# Fitting a helical minibinder to a LytR/AlgR strand surface

How can helices grip a set of strands on which greasy side chains lie among charged ones? A binder must cover valine, leucine and tyrosine while leaving the nearby acids and lysines with either water or a polar partner. The site that poses this problem belongs to a LytR/AlgR family response regulator transcription factor from Bacteroidota.

Target sequence: MYADKTIYRTNVNDLLYLKAEVDYVKIVTNEKNLLILDSLSNWEKQLATYNFLRVHRSYLINLQKIEKVIGNEVFIGDATIPLGKNYKAPFLKAIKGPFIH

Starting minibinder, 90 residues: MSLKEEIKAVIRFARKLIRYLEKNIGNSKILRRFDRYARTLLRRAKVAEKFVANTDVSPEQRRKIRRQARESMQDLKILKRQAEAQVASQ

Co-folded model of the target and the binder:
């Protein structure tokens, strides 16, 4: 997908979230969506050094793109992303530092 | 375009793509995966069609269903390009 870190970082900043769809990962960006035969777990590993976090068995989100969090829903652009029960505690820990100051 | 027309367009596109995939699928594991997702999108659109036909849908529900239909159509167009490229390479 990405050629080098400069191109990768530019493309990563455009990513809003990734969604598992059957055998595909749907990569949602500001401009267009990509549809790739891959697993969300593989992308979670590839994006481990960036500000991405798994918040649901089907969703990996860019923490820098969160607009608001209400109850168990995370809002990014026009999307309402469910926050899975087992994902809530790690999520709250991850956002408490950047968003509580 | 009306929500009903947008959903029907998704259904028509998906059926045409599935027919294409069925003709070319053979033993291709990759084309079989395209077929699975295309059929999932078809089922999703048919559920939406039935829901819209049998329910007084709120404005918020209409926006959500329309967004889903447009996303499905976008995905189907990507699948079509992928399927055509895969068939050409075989």
């Amino acid at each position: 997908m990405y050629a080098d870190k400069t191109i990768y970082r530019t493309n990563v900043n455009d990513l809003l979230y990734l969604k598992a769809e059957v055998d595909y990962v749907k990569i949602v960006t500001n401009e267009k969506n990509l549809l790739i035969l891959d697993s969300l777990s593989n992308w979670e590993k590839q994006l481990a050094t960036y500000n991405f976090l798994r918040v649901h068995r089907s969703y990996l989100i860019n923490l820098q793109k969160i607009e608001k969090v209400i109850g168990n829903e995370v809002f990014i652009g026009d999307a309402t992303i469910p926050l899975g029960k087992n994902y809530k505690a790690p999520f709250l820990k991850a956002i408490k530092g950047p968003f509580i100051h | 375009m009306s929500l009903k027309e947008e959903i029907k367009a998704v259904i028509r596109f998906a059926r045409k793509l599935i027919r294409y995939l069925e003709k070319n699928i053979g033993n291709s594991k990759i084309l079989r995966r395209f077929d699975r997702y295309a059929r999932t999108l078809l089922r999703r659109a048919k559920v939406a069609e039935k829901f819209v036909a049998n329910t007084d849908v709120s404005p918020e529900q209409r926006r959500k269903i329309r967004r889903q239909a447009r996303e499905s159509m976008q995905d189907l167009k990507i699948l079509k390009r992928q399927a055509e490229a895969q068939v050409a390479s075989q």

Every structure and binding outcome here is computed, and none has been measured. The binder meets the site with helices 2 and 3. Each round makes one substitution in the parent sequence, the best design so far, and only a variant that ranks better replaces it. Residues belong to the binder unless marked as the target's.

## The hydrophobic contacts of the two helices

I78 on helix 3 rests against target L35. What does I78T do?

Predicted affinity decreases sharply, and the variant has no reliable placement on the target. Threonine keeps the branched shape but is smaller and polar, so it probably covers the leucine poorly.

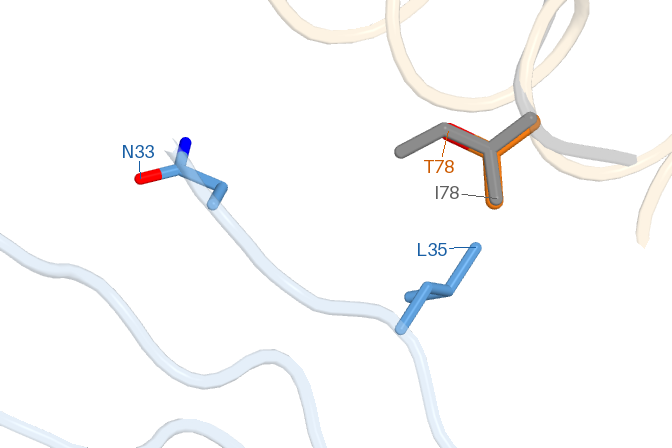
I78T laid onto the parent's pose near target N33 and L35, with the old side chain gray, the new one orange and target residues blue. Only one of the repeated predictions is pictured each time, with dashes for its possible hydrogen bonds; the text follows the consensus of the predictions, so the two can differ.

T40 on helix 2 touches V22 in a target loop. How does T40W fare?

It ranks better and becomes the parent sequence. W40 lies against both target E21 and V22, and Y37 gains a hydrogen bond to target E21. The broad indole plausibly covers surface that threonine cannot reach.

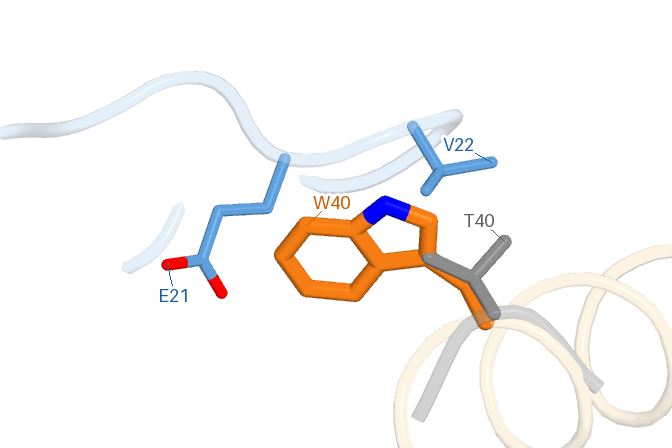
T40W beside target E21 and V22.

## Around target D23, Y24 and the leucines

F34 on helix 2 contacts target Y24 and L37. What happens when F34Y adds a hydroxyl?

The variant underperforms badly in silico, with no dependable binding mode. The position may lack room for a longer side chain, or a partner for the hydroxyl.

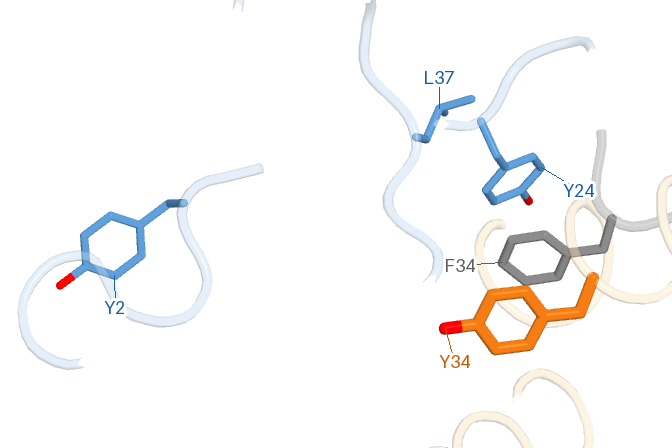
F34Y among target Y2, Y24 and L37.

R36 on helix 2 leans on target V22 and forms a salt bridge with target D23. What follows from R36M?

It is predicted to be very harmful, leaving the docking uncertain. Methionine offers a nonpolar chain for the valine but no charge for the aspartate, which suggests that the salt bridge matters.

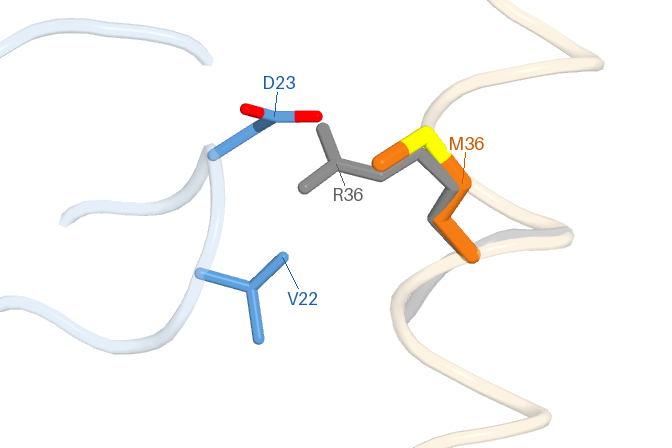
R36M laid onto the parent's pose, with target V22 and D23.

Y37 on helix 2 touches target E21, V22, Y24 and L35, and hydrogen-bonds to that glutamate. How does Y37F compare?

It ranks far worse, and no convincing complex emerges. Since the ring remains, the likely cost is the hydroxyl and its bond to target E21.

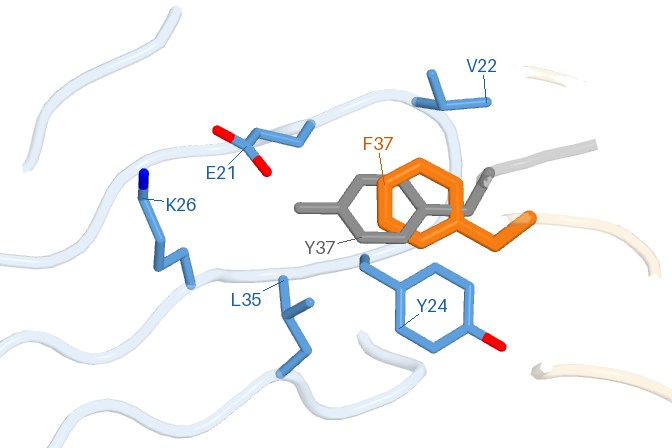
Y37F with target E21, V22, Y24, K26 and L35.

L79 on helix 3 sits against target Y24. What comes of offering that tyrosine an aromatic neighbor through L79F?

Predicted affinity decreases steeply, and the binder's position becomes doubtful. A rigid ring may not fit the space that leucine occupies.

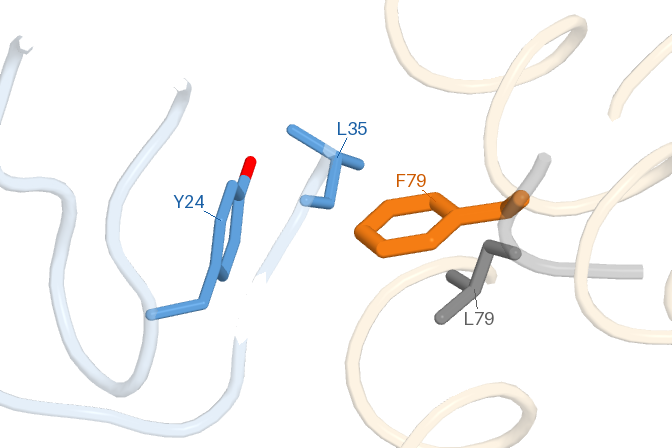
L79F near target Y24 and L35.

And what of L79M, which gives the same contact with target Y24 a flexible chain?

This also ranks far worse, without a trustworthy pose. With both a ring and an unbranched chain disfavored, leucine's particular shape appears to matter beyond its hydrophobicity.

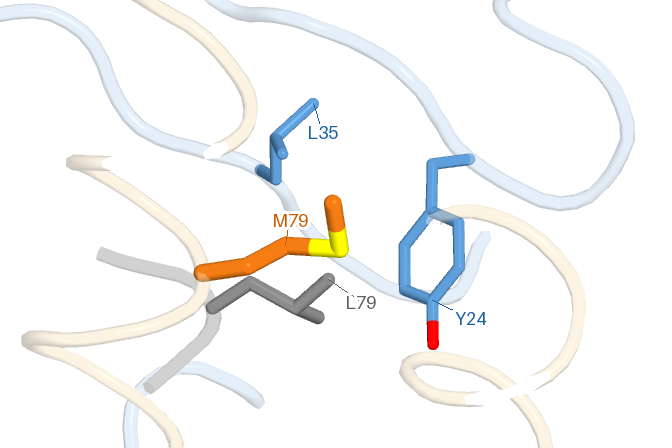
L79M near target Y24 and L35.

I78L moves just a branch point in the side chain that meets target L35. Does so small a difference register?

It does: the variant strongly underperforms in silico and cannot be placed with assurance. Taken with I78T, this suggests that the position needs isoleucine's shape as well as its nonpolar character.

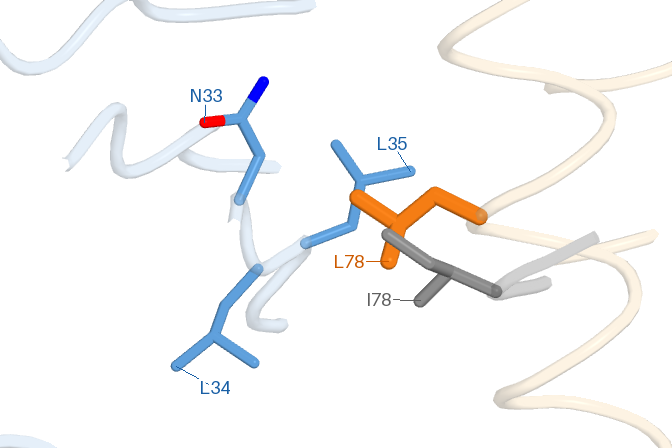
I78L beside target N33, L34 and L35.

R33 on helix 2 lies along target D23 and L37. What is the effect of R33H?

The substitution is predicted to be highly harmful, and the bound arrangement is unresolved. A short polar ring may sit awkwardly where arginine's slender stem passes.

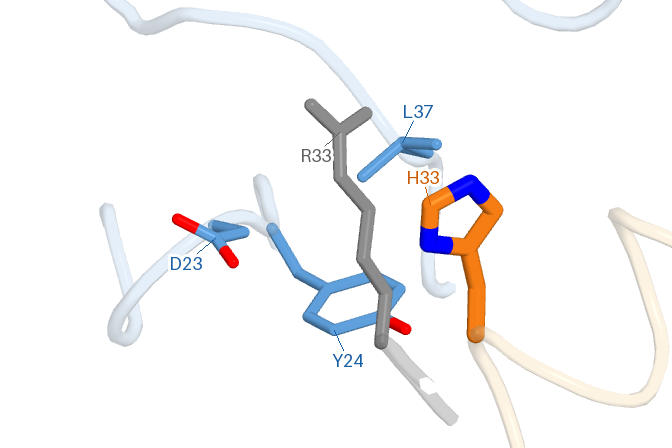
R33H with target D23, Y24 and L37.

Does R33N, which puts a small amide by target D23 and L37, behave differently?

No, it too ranks far worse and yields no credible docking. Both replacements bring polar atoms close to the helix, perhaps unfavorably near the target leucine. Neither shows that arginine's charge is required.

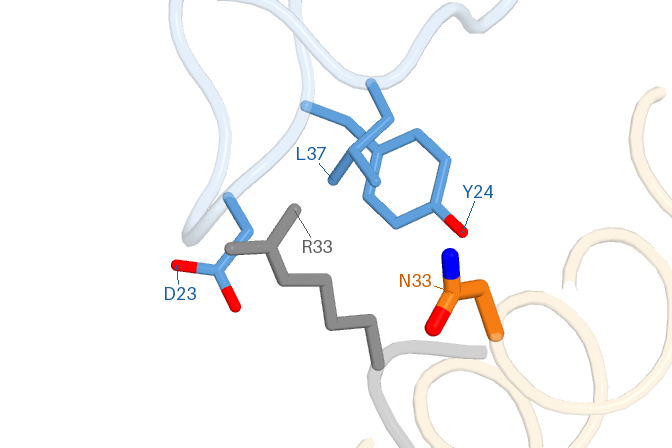
R33N with target D23, Y24 and L37.

Q82 on helix 3 touches target Y24 and hydrogen-bonds to it and to the backbone of target L35. How does the similarly shaped Q82E perform?

Predicted affinity decreases greatly, with no firm pose to inspect. Glutamate cannot donate a hydrogen bond as the amide can, and its charge may be costly to bury.

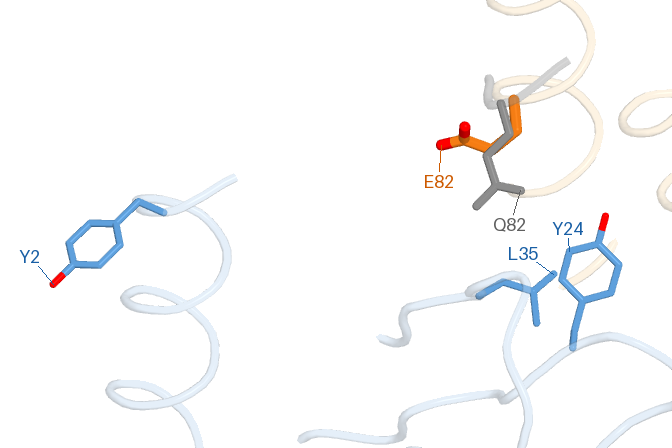
Q82E among target Y2, Y24 and L35.

F34A removes the ring that contacts target Y24 and L37. Which way does the ranking move?

The variant outperforms the parent sequence in silico by a wide margin, so A34 is carried forward with W40. The backbone of A34 hydrogen-bonds to target Y24, I30 reaches target L37, and R67 gains contact with target A79. Meanwhile D75 loses touch with target L35, and Q82 loses its hydrogen bond to target Y24. Alongside F34Y, this suggests that a bulky ring keeps the target tyrosine from settling against helix 2.

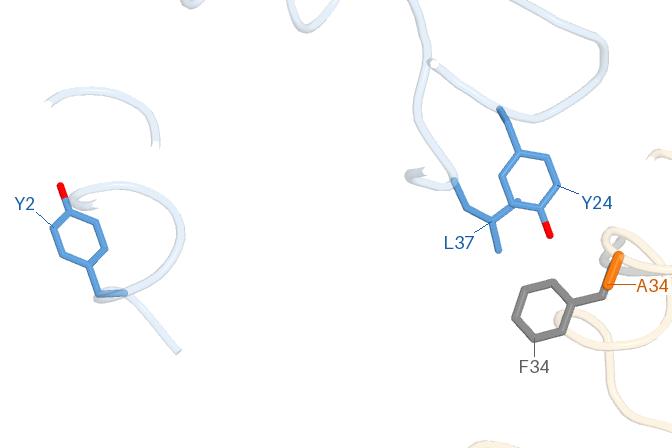
F34A among target Y2, Y24 and L37.

Y37 still bonds to target E21 and also touches target V22, Y24 and L35. What happens when Y37K offers the glutamate a positive charge?

The design ranks far worse. The binder adopts a different pose, in which K37 makes no consistent contact with the target. Charge apparently cannot stand in for the ring and hydroxyl.

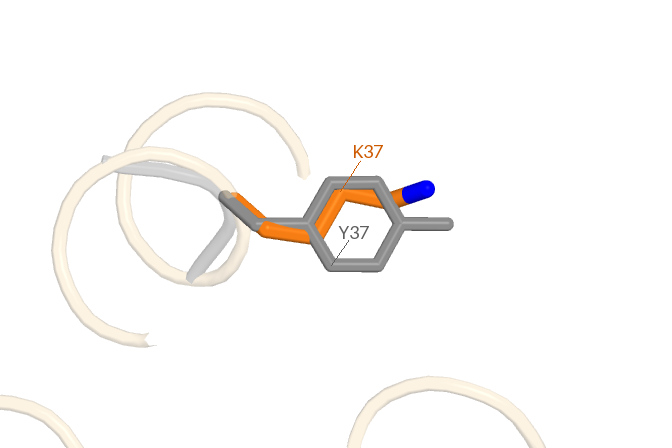
Y37K, with the old binder laid onto the new pose.

## The edge near target D78

R67 on helix 3 lies against target D78 and A79 and hydrogen-bonds to the aspartate's backbone. What does R67F bring?

Predicted affinity increases, and F67 joins the parent sequence. The ring keeps both neighbors, while R63 now hydrogen-bonds to the backbone of target D78 and to target T80. The gain may come from this division of labor, and it appears even though E60 comes near the like-charged target E73.

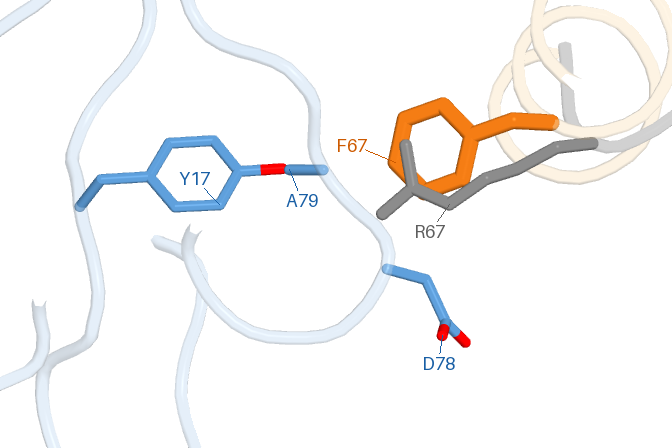
R67F beside target Y17, D78 and A79.

## The target stretch from E21 to K26

R33 still meets target D23 and L37. What if R33A trims it to a methyl group?

The substitution is predicted to be harmless but no improvement, so R33 stays. A33 touches target D23, Y24 and L37, while R36 loses contact with target V22. Histidine and asparagine may therefore have suffered from poor fit more than from lost charge, although they were tried in an earlier parent sequence.

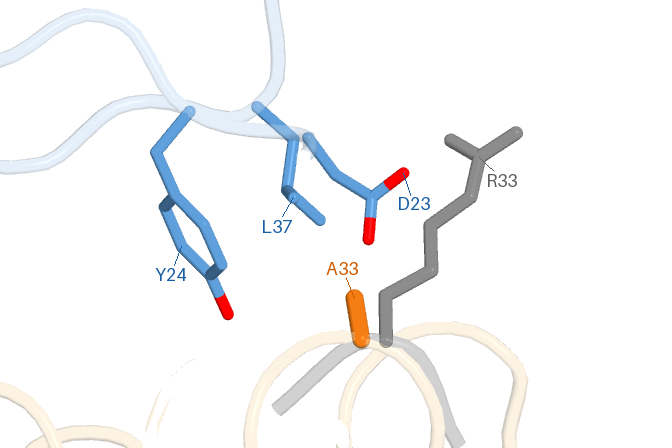
R33A with target D23, Y24 and L37.

Y37V puts a compact hydrophobe where tyrosine spans target E21, V22, Y24 and L35. How does it rank?

It ranks far worse, and its placement is unreliable. Valine has neither the reach nor the hydroxyl, and all three replacements tried here are consistent with a need for the whole tyrosine.

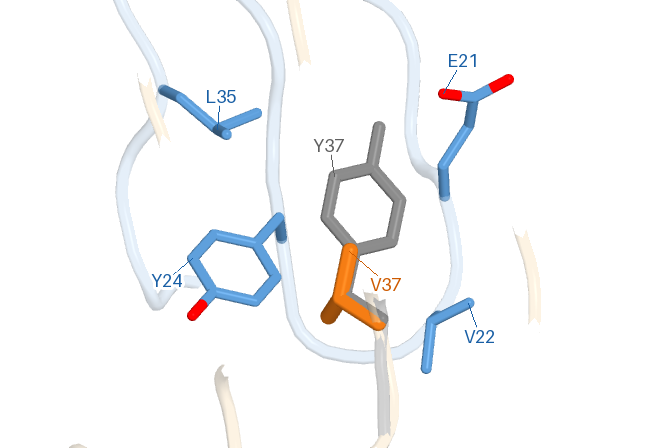
Y37V laid onto the parent's pose, with target E21, V22, Y24 and L35.

D75 on helix 3 touches target K26 and forms a salt bridge with it, close to the like-charged target E21. What does lengthening it through D75E do?

Predicted affinity is about unchanged, and D75 is retained. E75 keeps both the salt bridge and the acidic neighbor. Q74 gains a hydrogen bond to target K26 and closer contact with target N33, while E71 no longer rests against that lysine. Charge seems to count for more than length here.

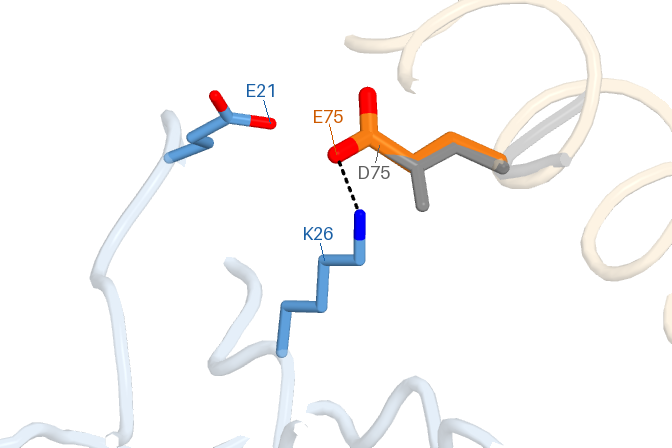
D75E near target E21 and K26.

## The whole interface

The best design carries F34A/T40W/R67F. It ranks far better than the start, and its interface is predicted with confidence.

Final sequence: MSLKEEIKAVIRFARKLIRYLEKNIGNSKILRRADRYARWLLRRAKVAEKFVANTDVSPEQRRKIRFQARESMQDLKILKRQAEAQVASQ

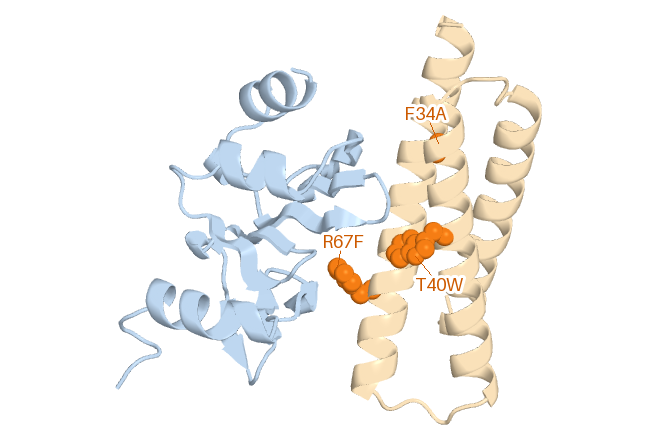
The final complex, with the target pale blue, the binder pale orange and the side chains of F34A/T40W/R67F as orange spheres.

On helix 2, the predictions favor tyrosine at 37, covering target V22, Y24 and L35 while bonding to target E21. Beside it they favor arginine at 36 for target D23, a broad tryptophan at 40, and a small alanine at 34, where the backbone bonds to target Y24. Position 33 accepts arginine or alanine.

On helix 3, they favor isoleucine at 78 and leucine at 79 against target L35, a neutral amide at 82 for that residue's backbone, and phenylalanine at 67 over target D78 and A79. Either acid serves at 75 opposite target K26. Modelled salt bridges also join R44 to target E21, K64 to target E73, and E71 to target K19 and K26, though no round tests them.

The predictions argue against aromatic bulk at 34, histidine or asparagine at 33, losing the charge at 36 and adding an acid at 82. At 37, 78 and 79, even the conservative substitutions tried are predicted to be very harmful.